# Minibinder variants against a cytosolic protein from Alicyclobacillaceae

The binder covered a mixed surface on its target, a cytosolic protein from Alicyclobacillaceae: phenylalanine-rich loops, strands bearing aliphatic side chains, and an aromatic helical patch, with charged residues scattered among them.

Target sequence: MDEILFDEVETTRTRHIGFITGGKRFDFTLTNSEHFFGKTIVTCLQSNRSALLDGDDIENIEYLAKFFNLSMEDAQHLSSFLKLPLTNPVRTEQY

Starting binder, 94 residues: GKLLLKVVATVDLDKGTVTKVISNDKNGKNVKISDKVVKKMNKVVKNTDKSDRVKIVKKIIKVLKKEIVGDGARARWHLIQSEDLISIGITFTQ

A model of the two together, with the target as the first chain:
Amino acid sequence: MDEILFDEVETTRTRHIGFITGGKRFDFTLTNSEHFFGKTIVTCLQSNRSALLDGDDIENIEYLAKFFNLSMEDAQHLSSFLKLPLTNPVRTEQY
Amino acid sequence: GKLLLKVVATVDLDKGTVTKVISNDKNGKNVKISDKVVKKMNKVVKNTDKSDRVKIVKKIIKVLKKEIVGDGARARWHLIQSEDLISIGITFTQ
Repeated sequence: MDEILFDEVETTRTRHIGFITGGKRFDFTLTNSEHFFGKTIVTCLQSNRSALLDGDDIENIEYLAKFFNLSMEDAQHLSSFLKLPLTNPVRTEQY
Repeated sequence: GKLLLKVVATVDLDKGTVTKVISNDKNGKNVKISDKVVKKMNKVVKNTDKSDRVKIVKKIIKVLKKEIVGDGARARWHLIQSEDLISIGITFTQ
């Protein structure tokens, strides 16, 4: 029988980002969780893949290609568009 | 339990390495995991069937317990995984 390892509730802010580059549409969600401090959970809605990224990770095109199963060209475009959002995470913006 | 250490890392299953390691002590201060300990983590990743993701993470935790936080520490962990990569967040308490 399966065992529950944890069942937790966390209040977070999620940033939704959509952009078009090279004729392709990308939709991302960016969420910060205390379980993965110092990084952002980045989910690509087209590929259904998630990765933990920060501003330094976004500079590593090979890692982006691996995380999202993208060509190096697409990963370069992704890096260019997500750089600013990842250096200004949602927890540093106040409303 | 009292917080001892939090660790965030990425396991590259193809290369058999643990990379992108960030660790914070009980006060939230960034501390560095030595290259020696990272090499020991790499060894257990390379020596474990990559299809057994839970076993890989548990072996990494054992290395961290032995080398840093003590064998009596308790670990709670979460992961995000893809075909070739595991991202882990580990919290050690006493």

All structures and substitution effects were inferred from computed models of the interface, not measured. Each mutant was made from and compared with the parent, the best design at that point. Substitutions always refer to the binder.

1. p.Lys6Thr/p.Asp12Leu/p.Lys15Ala/p.Leu79Ala. Binder Lys6 had hydrogen-bonded to the target's Glu34 backbone and rested on its Phe37. Asp12 and Lys15 had formed salt bridges with target Lys66 and Glu62, and Leu79 had grazed target Phe36. Predicted binding was weaker. No reliable pose emerged; lost polar contacts may have contributed.

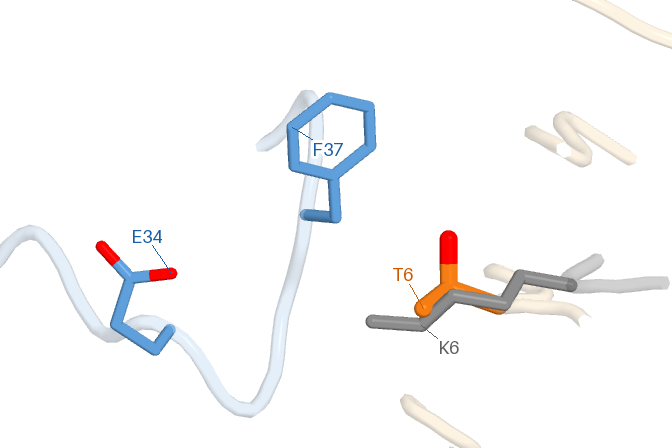
Binder p.Lys6Thr, with the old side chain gray, the new one orange, and target Glu34 and Phe37 blue. Throughout, dashed lines are the polar contacts of just the one model drawn; the text counts only contacts that most of the models share.

2. p.Lys6Arg/p.Lys15Leu/p.Leu85Phe/p.Ile88Met. The lysines had the contacts just described, Leu85 had leaned on target Lys66 and Phe67, and Ile88 had brushed target Phe36. The set was computed to be favorable and became the parent. Phe85 kept leucine's partners, and binder Asp84 gained a salt bridge to target Arg49. A ring may suit the aromatic patch, though no substitution was isolated.

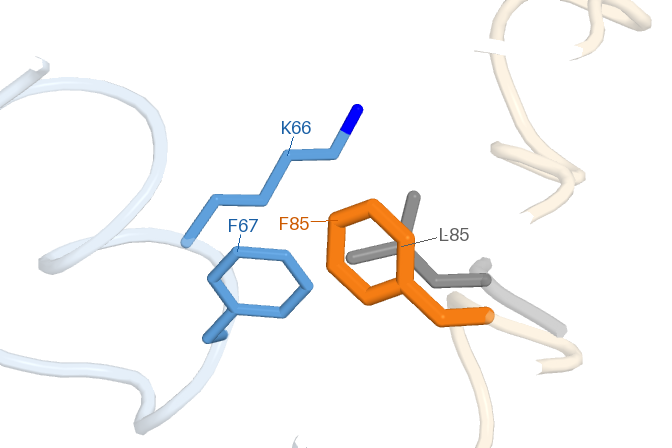
p.Leu85Phe with target Lys66 and Phe67.

3. p.Lys20His. This loop lysine had paired with target Asp57 but lay near the like-charged target Lys39. Predicted binding was stronger, and the substitution was carried forward. His20 lay against target Asp57, Tyr63 and Phe67, while binder Thr10 reached Phe67 and binder Asp12 hydrogen-bonded to Tyr63. A mostly neutral ring probably eased repulsion and improved packing.

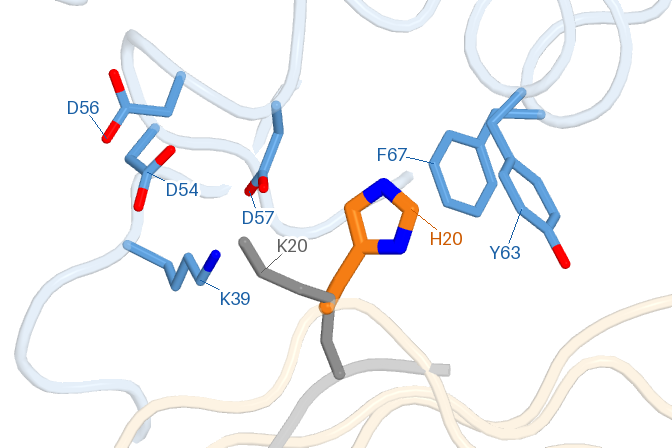
p.Lys20His with target Lys39, Asp57, Tyr63 and Phe67.

4. p.His20Lys/p.His78Met. His20 had covered the helical patch, and His78, on strand 4, had touched target Phe6, His35 and Phe36. The pair was computed to be strongly unfavorable. Lys20 regained its salt bridge but lost target Phe67. Met78 kept histidine's neighbors, perhaps fitting them less well than a ring.

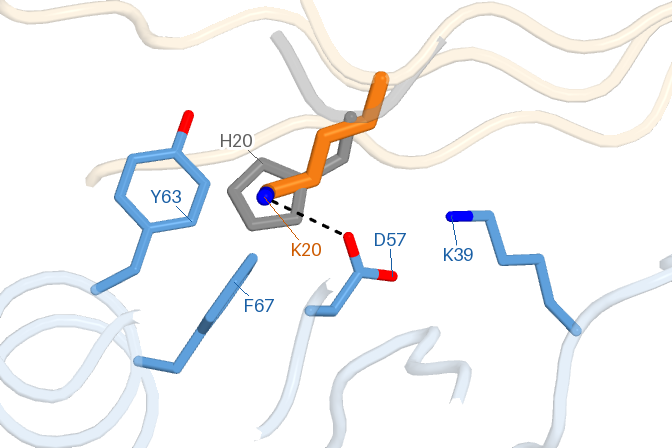
p.His20Lys with target Lys39, Asp57, Tyr63 and Phe67.

5. p.Val8Trp. On strand 1, valine had nestled against target Phe36 and Lys39. Predicted binding was much weaker. The binder could not be placed reliably, suggesting too little room for an indole.

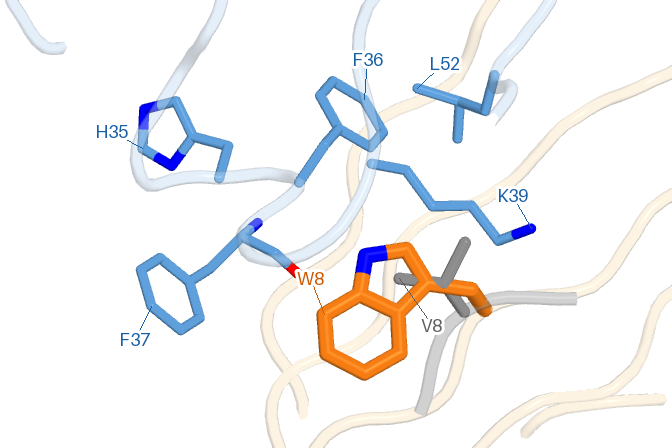
p.Val8Trp with target Phe36, Phe37 and Lys39.

6. p.His20Lys/p.Ser87Ala/p.Gly89Ala/p.Phe92Asp. His20 had sat on the helical patch, Ser87 had met target Leu52, Gly89 had skimmed target His35 and Phe36, and Phe92 had lacked a consistent partner. The combination was computed to be highly unfavorable. Its pose was uncertain, leaving the cause unresolved.

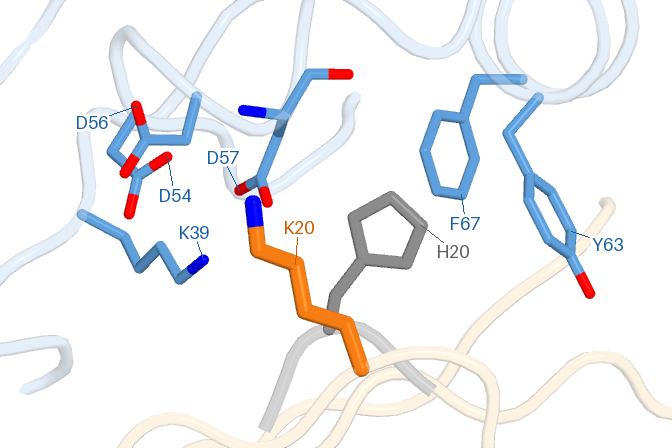
p.His20Lys overlaid on the parent's pose, with target Asp57, Tyr63 and Phe67.

7. p.Ile80Thr. This strand 4 isoleucine had sat among target Phe36, Ile41, Ser50 and Leu52. Predicted binding became far weaker, with no dependable pose. Smaller, polar threonine probably filled this hydrophobic site poorly.

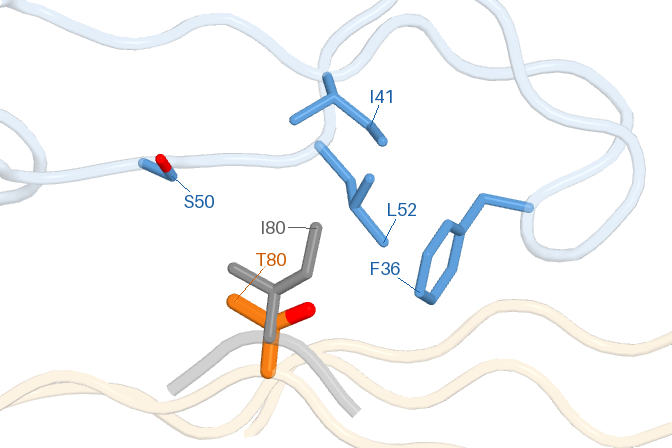
p.Ile80Thr overlaid on the parent's pose, with target Phe36, Ile41, Ser50 and Leu52.

8. p.Phe85Val. From strand 5, the ring had spanned target Tyr63, Lys66 and Phe67. Its replacement was computed to be very unfavorable. Valine reached only Phe67, and binder Asp12 and His20 lost aromatic contacts, so the ring may also have supported its neighbors.

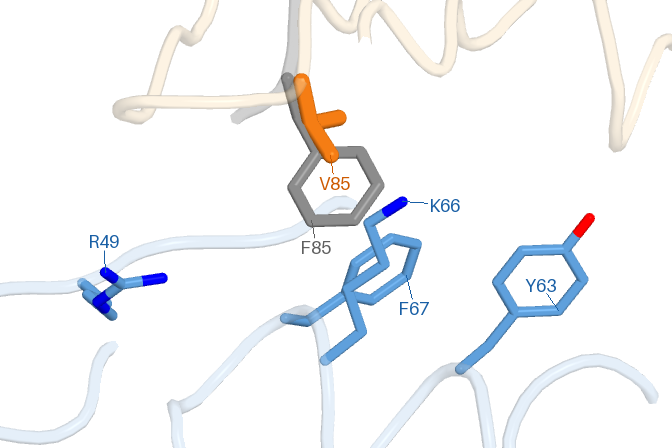
p.Phe85Val with target Tyr63, Lys66 and Phe67.

9. p.Val8Ala/p.Leu15Ala/p.Thr19Gln/p.His78Leu. Val8 and His78 had engaged the target's loops, Leu15 had grazed target Tyr63 and Lys66, and Thr19 had rested on that tyrosine. The mutant had much weaker predicted binding. Gln19 added a hydrogen bond to target Tyr63 and Leu78 kept histidine's partners, but the alanines made little contact. Poorer packing plausibly outweighed the new bond.

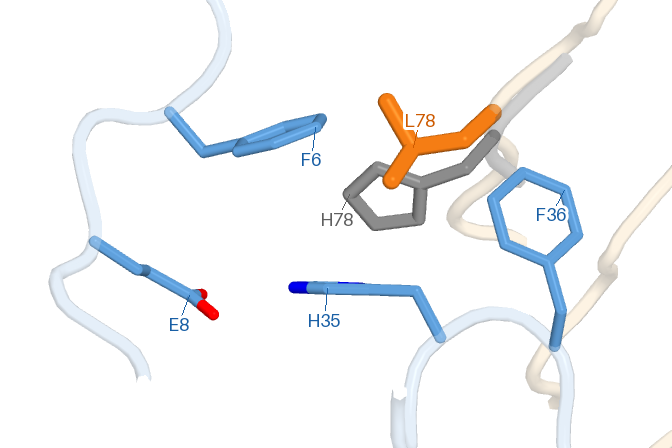
p.His78Leu with target Phe6, His35 and Phe36.

10. p.Phe85Asp/p.Gly89Tyr. Phe85 had covered the helical patch, and Gly89 had lightly touched target His35 and Phe36. Together the substitutions were computed to be strongly unfavorable. No trustworthy pose remained; charge against aromatic rings, crowding by tyrosine, or both could explain this.

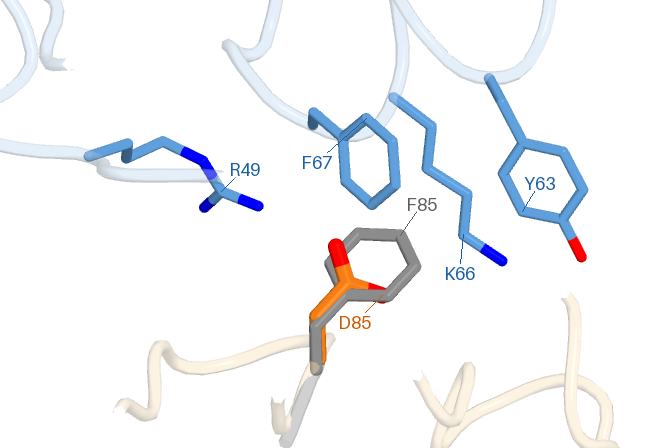
p.Phe85Asp overlaid on the parent's pose, with target Tyr63, Lys66 and Phe67.

11. p.Thr10Met. This strand 1 threonine had contacted target Phe67. Predicted binding was far weaker. The complex had no well-defined arrangement, possibly because methionine was too long for the space.

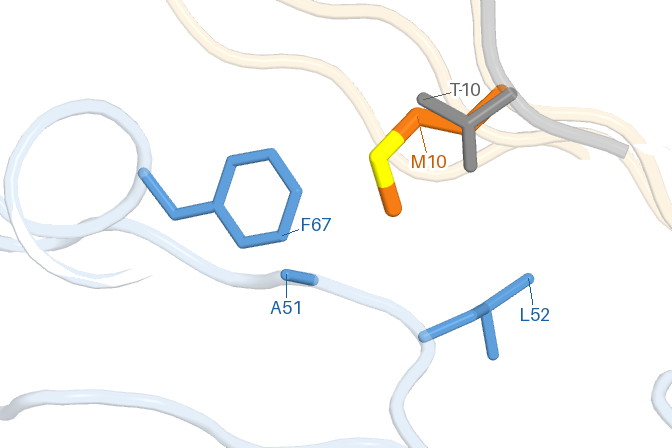
p.Thr10Met with target Ala51, Leu52 and Phe67.

12. p.Arg76Glu. The strand 4 arginine had formed a salt bridge with target Glu8. Reversing the charge was computed to be highly unfavorable. Glu76 found no lasting partner, consistent with attraction giving way to repulsion.

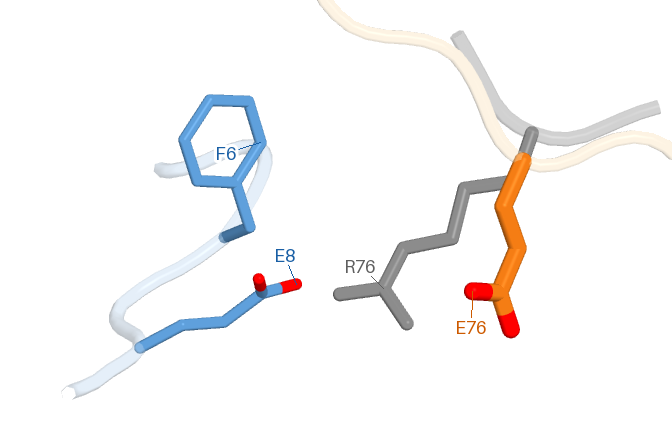
p.Arg76Glu with target Phe6 and Glu8.

13. p.Asp84Ser. This loop aspartate had paired with target Arg49. Predicted binding was weaker. Serine made no persistent contact, so the missing salt bridge was the likely cost.

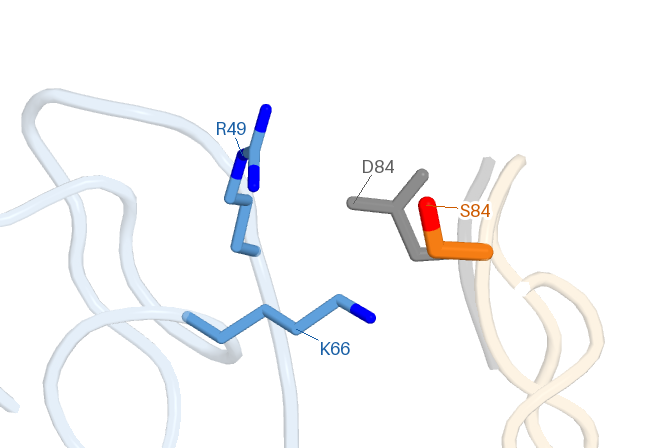
p.Asp84Ser with target Arg49 and Lys66.

14. p.Asn24His/p.Ile80Asp/p.Asp84Trp/p.Ser87Phe. The original residues had met, respectively, the target's Phe37, hydrophobic site, Arg49 and Leu52. Predicted binding was much weaker, and the pose was unresolved. Burying a charge at binder position 80 was a plausible cause, since threonine alone had been poorly tolerated there, but the other substitutions may have contributed.

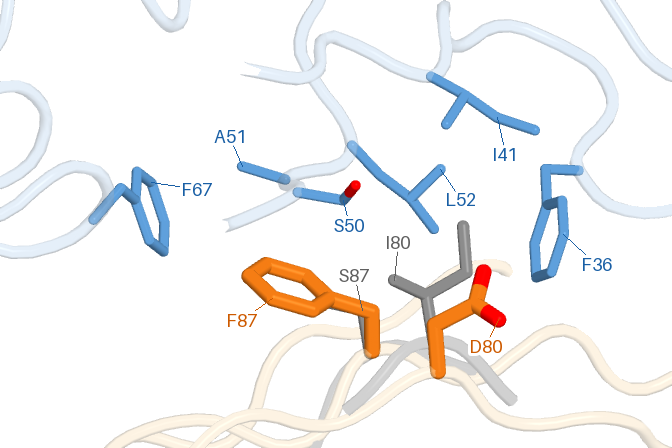
p.Ile80Asp/p.Ser87Phe overlaid on the parent's pose, with target Phe36, Ile41, Leu52 and Phe67.

15. p.His20Lys/p.Ser82Thr. His20 had lain against target Asp57, Tyr63 and Phe67, while Ser82 had just reached target Arg49. This mutant was computed to be unfavorable. Lys20 kept those partners and added a salt bridge, and Thr82 pressed against the arginine. These contacts did not explain the decline, although binder Asp12 lost packing against target Tyr63.

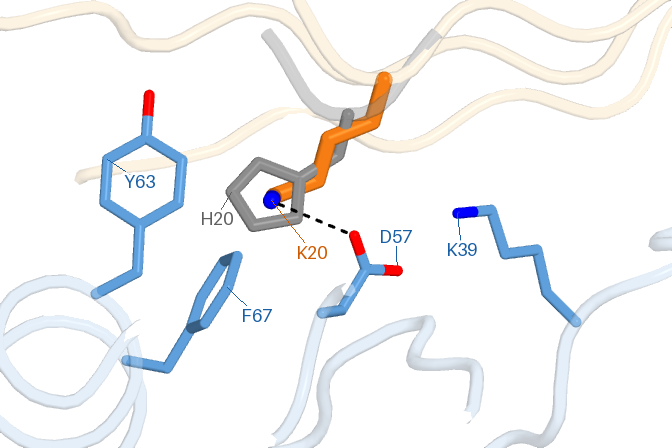
p.His20Lys with target Lys39, Asp57, Tyr63 and Phe67.

16. p.Phe85Met. Phenylalanine had rested on target Tyr63, Lys66 and Phe67. With methionine, predicted binding was far weaker. The Lys66 contact disappeared, and binder Asp12 and His20 lost the same contacts as in mutant 8. Hydrophobicity alone apparently could not replace a broad, rigid ring.

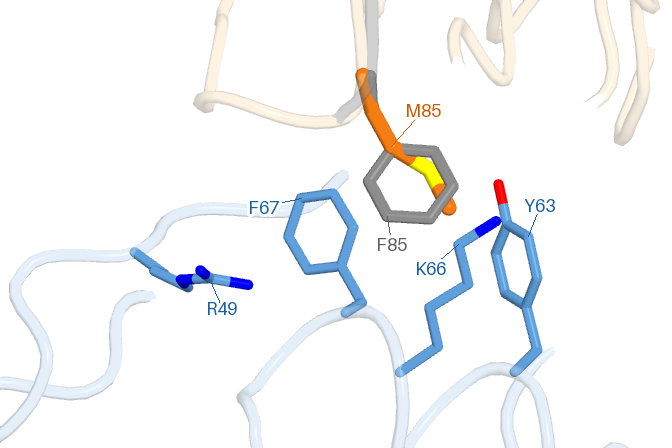
p.Phe85Met with target Tyr63, Lys66 and Phe67.

17. p.His20Lys/p.Ile22Leu/p.Asn24Arg/p.Trp77Ala. His20 had occupied the helical patch, Ile22 had touched target Gly38 and Lys39, Asn24 had met target Phe37, and Trp77 had brushed target Phe6. Predicted binding was essentially unchanged, and the parent was retained. Leu22 additionally reached target Phe37, and binder His78 hydrogen-bonded to target Glu8. Such gains may have offset the loss of the His20 ring.

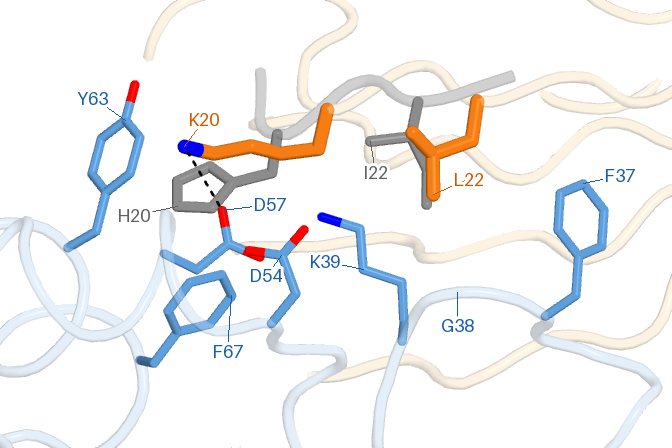
p.His20Lys/p.Ile22Leu with target Phe37, Gly38, Lys39, Asp57 and Tyr63.

18. p.His78Ile. Histidine had sat among target Phe6, His35 and Phe36. The substitution was computed to be very unfavorable. Isoleucine touched the same residues, as methionine and leucine had, suggesting that histidine's flat shape or polarity mattered beyond simple contact.

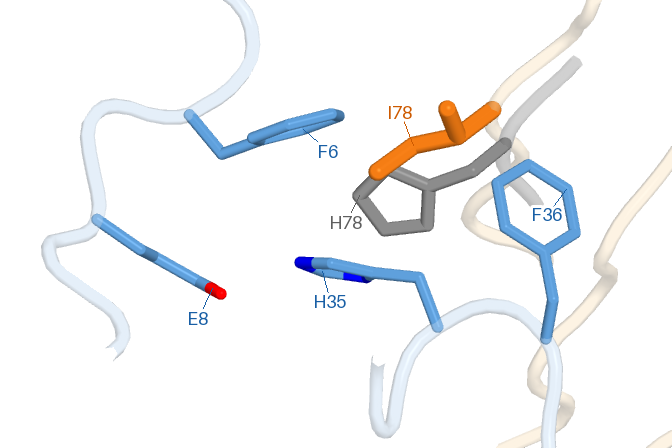
p.His78Ile with target Phe6, Glu8, His35 and Phe36.

19. p.Leu15Lys/p.Ile22Leu. Loop residue Leu15 had skimmed target Tyr63 and Lys66, and Ile22, on strand 3, had lain against target Gly38 and Lys39. Predicted binding was much stronger, and both substitutions were kept. Their own contacts hardly changed and did not explain the gain, but binder Arg6 formed a salt bridge with target Glu34. Leucine may have fitted the target loop better, or lysine may have suited an exposed position; neither was tested alone.

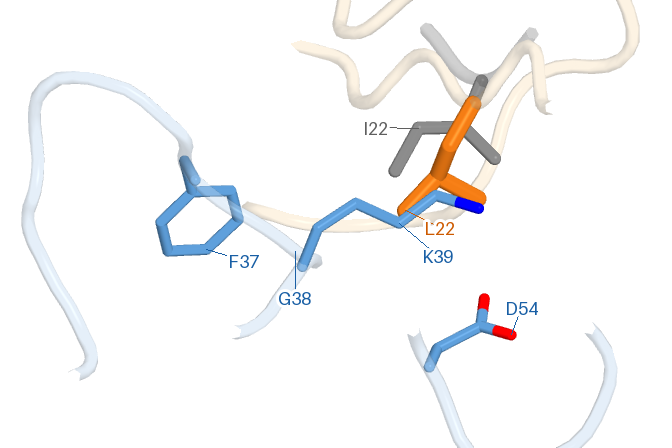
p.Ile22Leu with target Phe37, Gly38 and Lys39.

Mutant 19 was the best design overall, with a confidently modelled interface and far stronger predicted binding than the start. It carried p.Lys6Arg/p.Lys20His/p.Ile22Leu/p.Leu85Phe/p.Ile88Met, position 15 having returned to lysine.

Final sequence: GKLLLRVVATVDLDKGTVTHVLSNDKNGKNVKISDKVVKKMNKVVKNTDKSDRVKIVKKIIKVLKKEIVGDGARARWHLIQSEDFISMGITFTQ

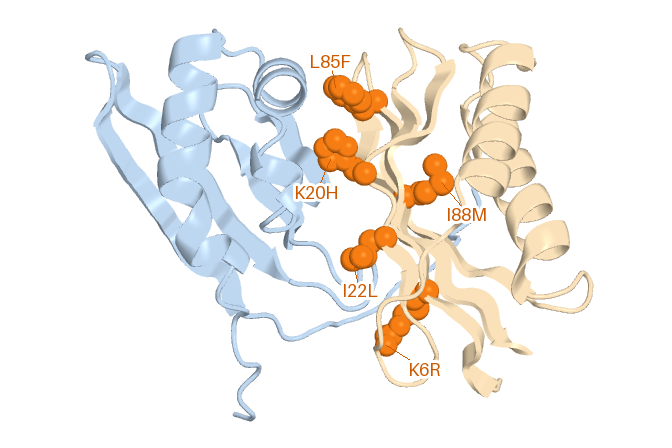
The final complex, with the target pale blue, the binder pale orange, and side chains differing from the start as orange spheres.

The predictions favored a binder built around Ile80 in the target's hydrophobic site, Phe85 on its helical patch, and His78 among its aromatic loop residues. Histidine was preferred to lysine at binder position 20, although other substitutions could apparently compensate. Binder Val8 and Thr10 supplied compact packing, while binder Arg76 and Asp84 complemented the charges of target Glu8 and Arg49. Binder Leu22 and Lys15 were favored as a pair, whereas Arg6 and Met88 were never assessed separately.

The models argued against bulky side chains at binder positions 8 and 10, polar ones at 80, aliphatic replacements for the rings at 78 and 85, an acid at 76, and removal of the acid at 84.